# Redesigning a minibinder against a DUF86 domain-containing protein

The target was a bacterial DUF86 domain-containing protein.

Target sequence: MSNHEIIESLDWITECIGLIRERFAKIRVPDDFVLTPEGITLLDAISMRLQVIGETVKQIQKTNPAFLQSDASIDWDKIVRFRDLVSHHYEHIDHEIVFDICHTHIPKLGEVIRSMRMALSQNGIFPSQ

Starting binder sequence: MSEVAEEIRRRIRGAKDFDEILDVYLAIYEESIKEGRLSEEEVEELRELIRETLREIRRAEEQ

Predicted structure:
Amino acid sequence: MSNHEIIESLDWITECIGLIRERFAKIRVPDDFVLTPEGITLLDAISMRLQVIGETVKQIQKTNPAFLQSDASIDWDKIVRFRDLVSHHYEHIDHEIVFDICHTHIPKLGEVIRSMRMALSQNGIFPSQ
Amino acid sequence: MSEVAEEIRRRIRGAKDFDEILDVYLAIYEESIKEGRLSEEEVEELRELIRETLREIRRAEEQ
């Protein structure tokens, strides 16, 4: 994966994070995900974006593992493991876990992705523009 | 409860934050589905303990 393709992947993850945060803003407590049809729709939509994030991270990890390892603050393996769980329909993903991912992990991931994207842009992406 | 389940139970009880809980949550999936080392009953008991522990962590963070 080229540096340009990594930047596109980071921009895609950033877009997914934005959608998750926008949807999660409507959720005040974990049970909001399951008490109404609207909450269930938000849970499904957020879960889909989490899967896309995990798949995108998995592709970067597969092709450019050194890039992700440059940031020790995020457990990238855990992100890919979570995507594997969701993809295999481990019975039902607990909505309480999704809540804490959105509340605790998503803001941190967003900041790290933004920093990585900025650093990659500054460190000499050779144009094949 | 099996030796694997008791180890996971100790990890849940000792967890201090969501990062540790998420790691154990993933381990339950891996021990049950991938390795076949947990019964369905054990999985459900451990998931319930996970949810209980998450609620405790959230309450502590809100105070």

All structures and outcomes described here were computed, not measured.

## I33V

Ile33, on the binder's second helix, had no persistent contact with the target. Shortening it to valine increased predicted affinity, and this variant became the working design. Val33 rested against target His89, while binder Tyr29 gained a hydrogen bond to target Asp84. The smaller side chain may have let the helix settle closer.

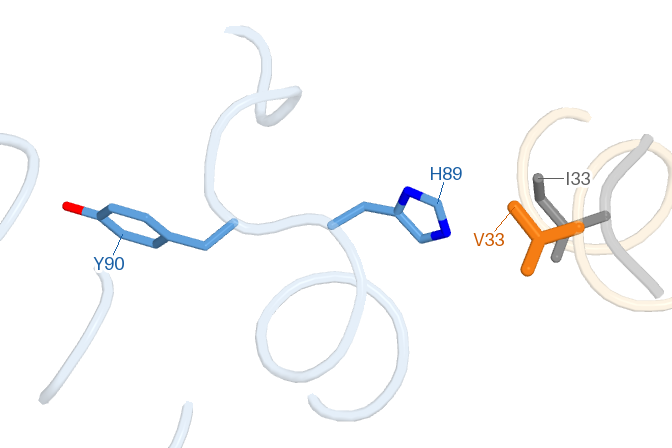
I33V near target His89 and Tyr90, with the old side chain in gray, the new one in orange and target residues in blue. In every panel, a dashed line is a polar contact in that particular model; some don't hold up in repeat predictions, and the text doesn't count them.

## F18W

Tryptophan replaced Phe18 of binder helix 2, which nestled against target Ile97, Asp100, Ile101 and His105. The variant scored far below the working design. Trp18 kept those neighbors, reached target Thr104 and hydrogen-bonded to His105, so the contacts did not explain the loss. Perhaps the larger ring fitted the site awkwardly.

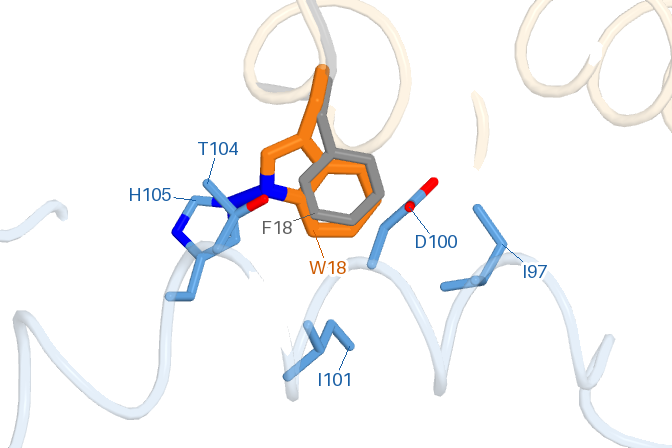
F18W among target Ile97, Asp100, Ile101, Thr104 and His105.

## F18Y, L54K and R58M

F18Y changed the same ring, alongside L54K and R58M in helix 3. Binder Leu54 had touched target Glu96 and Ile97, and binder Arg58 had formed salt bridges with target Glu96 and Asp100. Predicted affinity decreased sharply.

The binder shifted, and its Tyr25 lost hold of target Leu85 and Asp94. Tyr18 moved to target Thr104, Lys54 paired with Asp100, and Met58 found no lasting partner. Any of the mutations could have contributed.

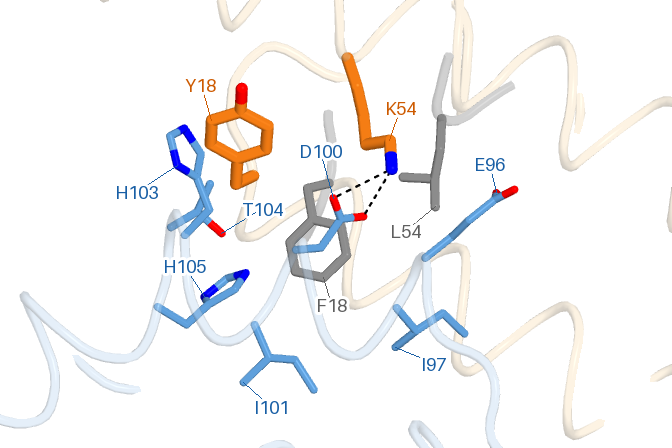
F18Y and L54K near target Glu96, Ile97, Asp100 and Thr104.

## D23E

Binder Asp23, which formed a salt bridge with target Arg81, was lengthened to glutamate. The mutation was predicted to be tolerated, without enough change to be adopted. Glu23 kept the bridge and leaned on target Lys78, but also approached the negatively charged target Asp75, which may have canceled any benefit.

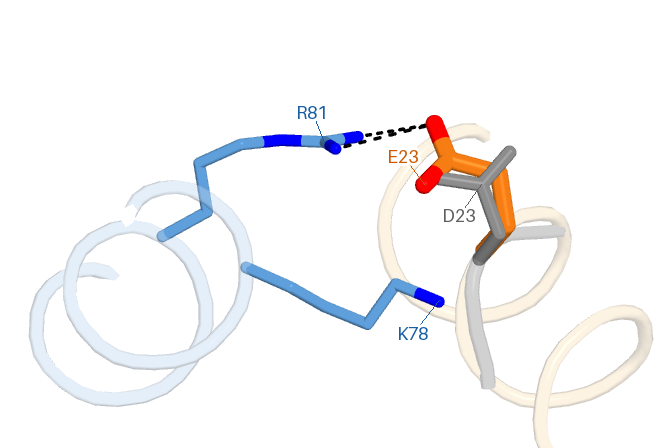
D23E beside target Lys78 and Arg81.

## D19G, L26I and R51E

Before these mutations, binder Asp19 hydrogen-bonded through its backbone to target Lys78, binder Leu26 lay against target Lys78, Arg81, Phe82 and Leu85, and binder Arg51 paired with target Asp94. The variant scored below the working design.

Gly19 preserved the backbone bond, but Ile26 lost Leu85, and binder Asp23 switched its salt bridge from Arg81 to Lys78. Glu51 put a negative charge beside Asp94, a plausible cause that was not tested alone.

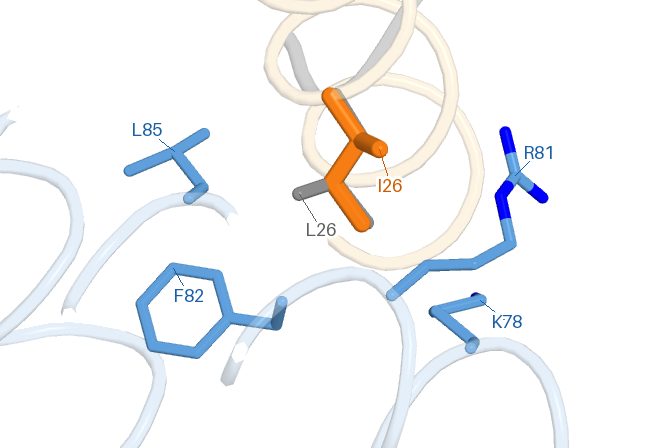
L26I with target Lys78, Arg81, Phe82 and Leu85.

## I21F, L26Y and V33Y

Aromatic rings replaced binder Ile21, which grazed target Ile97; binder Leu26, which sat against target Phe82 and its neighbors; and binder Val33, which met target His89. The combination was predicted to be severely damaging. No reliable binding arrangement emerged, possibly because the added bulk kept helix 2 from seating.

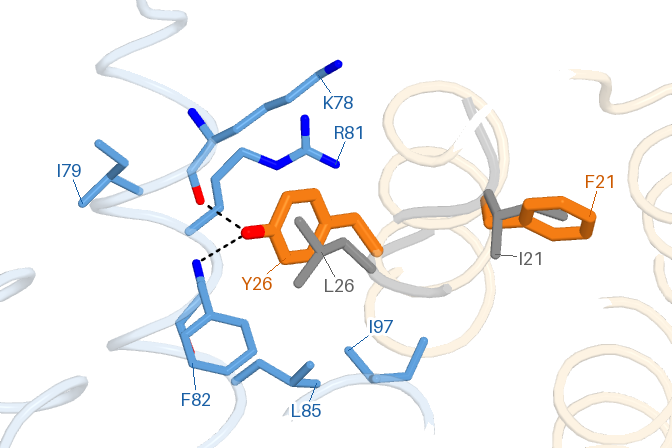
L26Y and I21F near target Lys78, Phe82, Leu85 and Ile97.

## K34N

Binder Lys34, a salt-bridge partner of target Asp84, became asparagine. Predicted affinity decreased. The shorter, neutral Asn34 made no sustained contact, and binder Tyr29 also lost its hydrogen bond to Asp84, suggesting that the lysine helped secure this part of the helix.

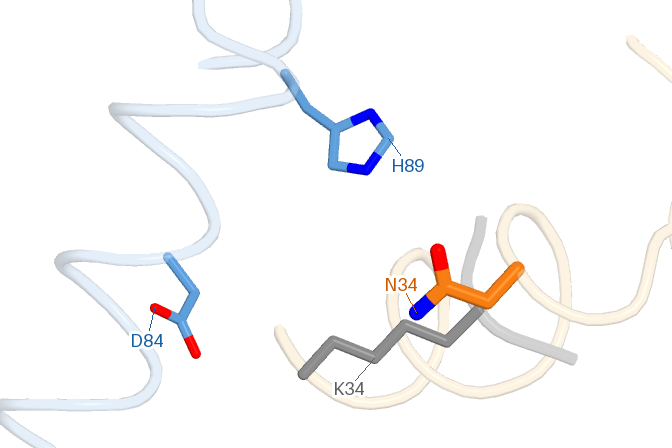
K34N near target Asp84 and His89.

## L22K

Binder Leu22 lay against target Lys78 and Ile101. With lysine in its place, the variant scored far below the working design and could not be placed on the target with confidence. Burying a charge beside a hydrophobic residue and another lysine was probably costly.

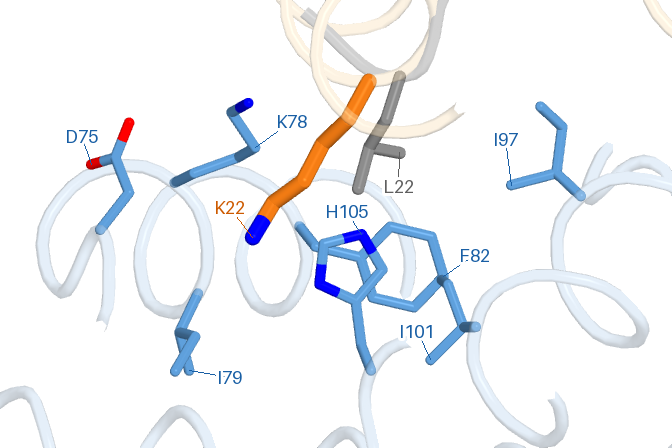
L22K, overlaid on the earlier design's pose, near target Lys78, Phe82 and Ile101.

## L26K

Lysine was next placed at binder Leu26, which touched target Lys78, Arg81, Phe82 and Leu85. A large decrease in predicted affinity followed, and the binding geometry became uncertain. A hydrophobic patch bordered by positive charges would be expected to suit lysine poorly.

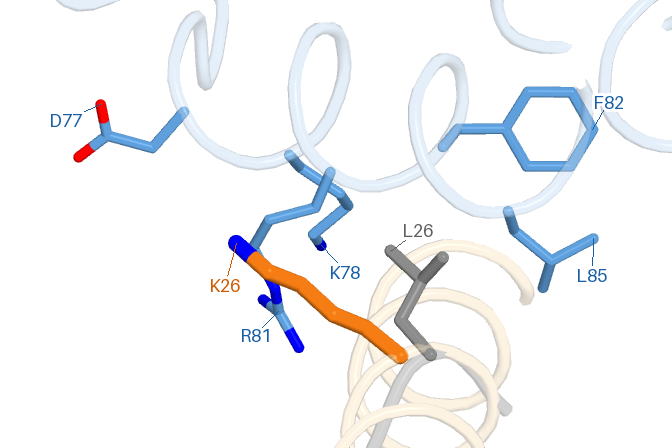
L26K, overlaid on the earlier design's pose, with target Lys78, Arg81, Phe82 and Leu85.

## L22P

This variant exchanged binder Leu22, the neighbor of target Lys78 and Ile101, for proline. The mutation was predicted to be highly damaging, and no dependable complex was obtained. Proline lacks the backbone hydrogen that a helix uses for bonding, so it may have distorted helix 2 as well as removing leucine's packing.

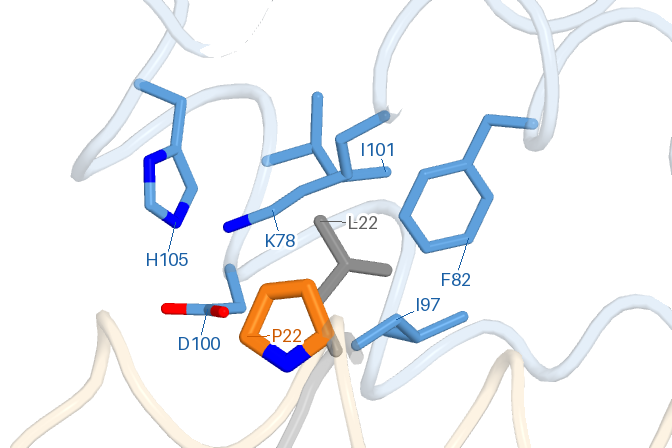
L22P near target Lys78, Phe82, Ile97 and Ile101.

## L54P

In binder helix 3, proline replaced Leu54, which contacted target Glu96 and Ile97. The variant fell far below the working design, which still carried only I33V. Pro54 merely brushed target Asp100, and binder Arg58 lost its hydrogen bond to the Glu96 backbone, consistent with poorer packing and a disturbed helix.

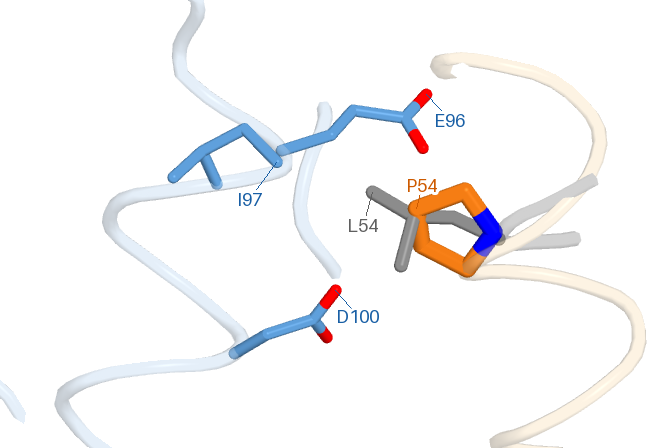
L54P beside target Glu96, Ile97 and Asp100.

## D23E, R47K and R51H

D23E returned with R47K and R51H. Binder Asp23 had paired with target Arg81, binder Arg47 had hydrogen-bonded to the backbone of target His92, and binder Arg51 had bridged to target Asp94 while touching Glu96. This variant scored above the working design and replaced it.

Glu23 formed salt bridges with target Lys78 and Arg81, despite nearby Asp75. Lys47 paired with target Glu91, and His51 hydrogen-bonded to Asp94 while staying against Glu96. These gains apparently outweighed losses that included binder Tyr29's bond to target Asp84. D23E alone had been neutral, so the helix 3 mutations probably contributed, though neither was isolated.

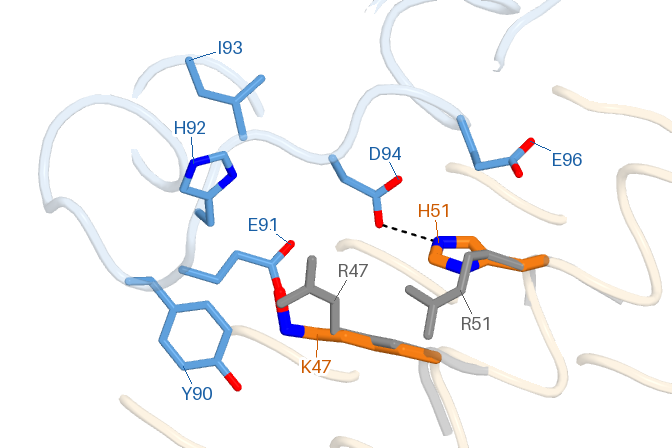
R47K and R51H near target Glu91, His92, Asp94 and Glu96.

## R9E, E31A and K47R

R9E and E31A altered binder residues with no regular target partner, while K47R altered the lysine paired with target Glu91. Predicted affinity was essentially unchanged, and the working design was retained. Glu9 and Ala31 stayed out of contact, and binder Tyr29 regained its bond to target Asp84. Arg47 kept the Glu91 bridge, suggesting that either positive side chain could serve.

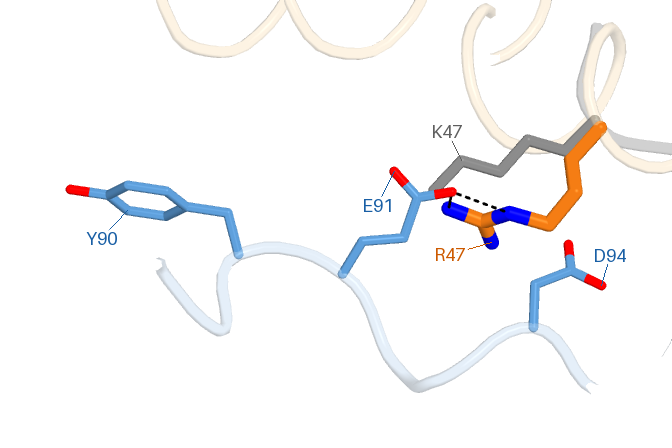
K47R with target Tyr90, Glu91 and Asp94.

## Y25N

Binder Tyr25 spanned target Leu85, Asp94 and Ile97 and hydrogen-bonded to Asp94. Mutation to asparagine was predicted to be very damaging. Asn25 still touched Ile97 and bonded to the Leu85 backbone, but no longer reached Asp94, and binder contacts with target Lys78 and Arg81 were partly lost. The large ring probably helped position the whole helix.

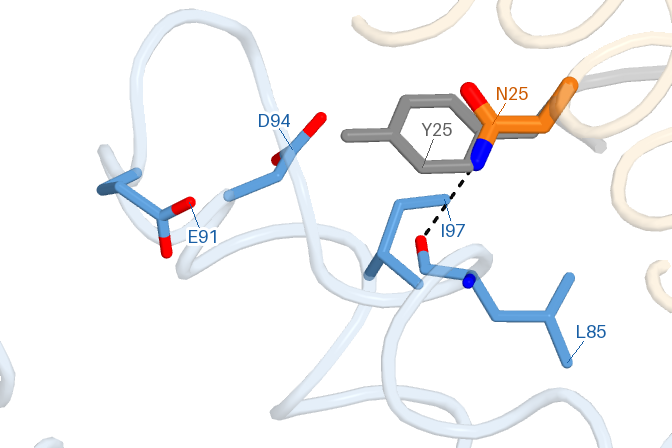
Y25N among target Leu85, Glu91, Asp94 and Ile97.

## V33I, K47R and H51R

These mutations restored the starting residues at binder Val33, Lys47 and His51, whose target partners included Tyr90, Glu91 and Asp94, respectively. The variant scored below the working design.

Ile33 met target His89 instead, Arg47 turned to target His92, and Arg51 formed a salt bridge with Asp94. Because K47R had been tolerated in another combination, the loss may have come from position 33, position 51 or both.

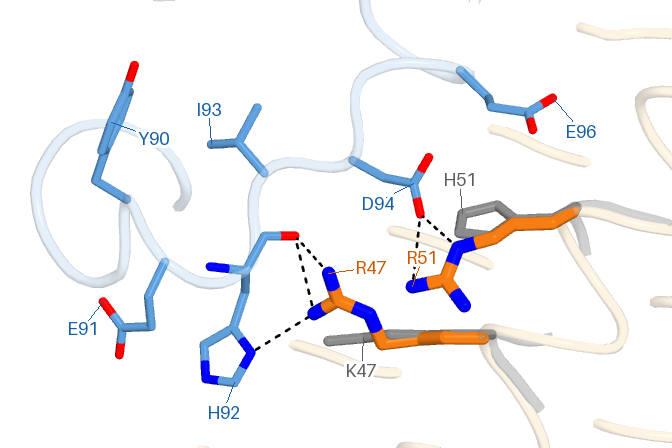
H51R and K47R near target Glu91, His92, Asp94 and Glu96.

## K16E, F18Y and K47R

K16E changed a binder loop residue outside the interface. It accompanied F18Y, at the ring lodged against target Ile97, Asp100, Ile101 and His105, and K47R, at the partner of target Glu91. Predicted affinity decreased greatly.

Glu16 remained unengaged and Arg47 paired with target Asp94. Tyr18 left the isoleucines and lay against target Asp100 and Thr104, perhaps because its hydroxyl was difficult to bury.

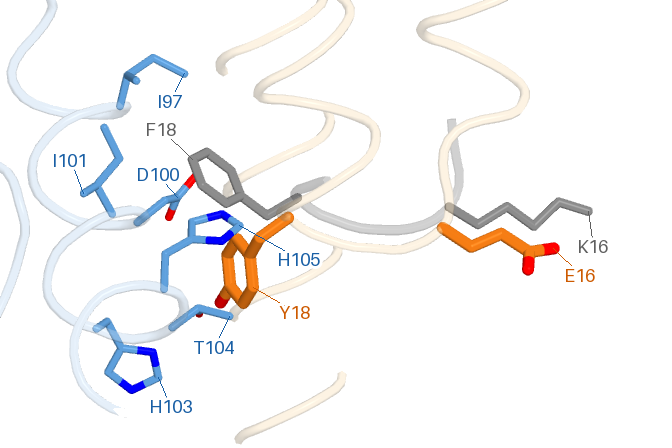
F18Y and K16E, with target Ile97, Asp100, Ile101 and Thr104.

## S32Y

Tyrosine replaced binder Ser32, which hydrogen-bonded to target Tyr90. The variant scored about level with the working design and was not carried forward. Tyr32 rested against Tyr90, apparently trading a hydrogen bond for packing of similar value.

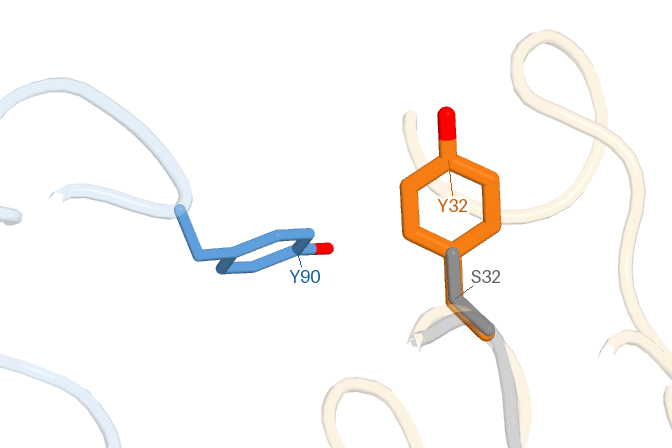
S32Y beside target Tyr90.

## F18Y, Y25F and V33I

This variant added a hydroxyl to binder Phe18, next to target Ile97 and Ile101; removed one from binder Tyr25, which bonded to target Asp94; and enlarged binder Val33, next to target Tyr90. Together the mutations were predicted to be strongly damaging.

Phe25 kept its packing but lost the hydrogen bond, and Ile33 moved to target His89 and His92. Tyr18 again abandoned the isoleucines. Every variant containing F18Y scored far lower, making it a likely cause, although it was never tested alone.

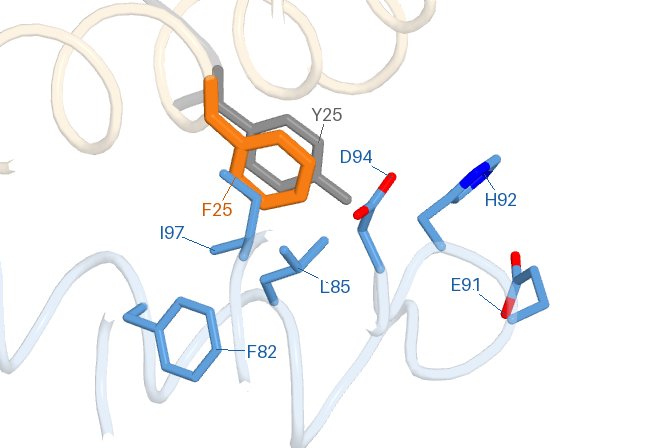
Y25F among target Phe82, Leu85, Asp94 and Ile97.

## The resulting design

The best design carried D23E, I33V, R47K and R51H. It scored above the starting binder, and its interface was predicted with confidence.

Final binder sequence: MSEVAEEIRRRIRGAKDFDEILEVYLAIYEESVKEGRLSEEEVEELKELIHETLREIRRAEEQ

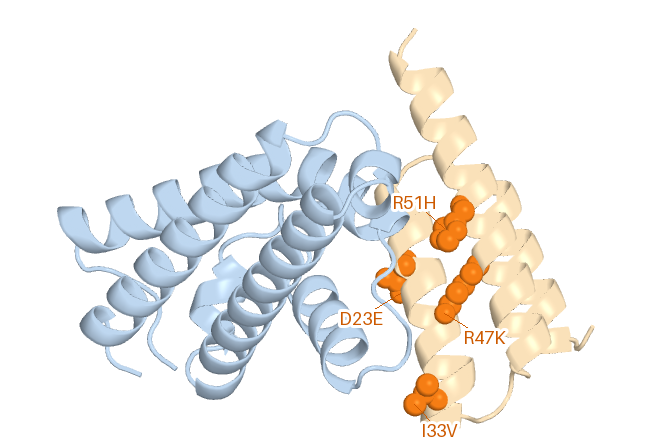
The whole final complex, with the target in pale blue, the binder in pale orange and side chains that differ from the start as orange spheres.

## What this target wants from a binder

The predictions favored a largely hydrophobic face on binder helix 2: Phe18 against target Ile97 and Ile101, Leu22 against target Lys78, Tyr25 across target Leu85, Asp94 and Ile97, and Leu26 against target Phe82 and Leu85. Farther along the binder, valine was preferred to isoleucine at position 33, while position 32 accepted serine or tyrosine.

Around this core, the predictions favored complementary polar residues. Acidic binder residues at 23 and 30 met target Arg81, and lysine outperformed asparagine at binder position 34, near target Asp84. On binder helix 3, Lys47, His51, Arg55 and Arg58 faced the target's acidic stretch of Glu91, Asp94, Glu96 and Asp100, with binder Leu54 supplying packing.

The binder mutations to avoid, by these predictions, were lysine at 22 or 26, proline at 22 or 54, asparagine at 25, and tryptophan or probably tyrosine at 18. Evidence from combined mutations also argued against a negative charge at 51 and against crowding helix 2 with additional aromatic rings.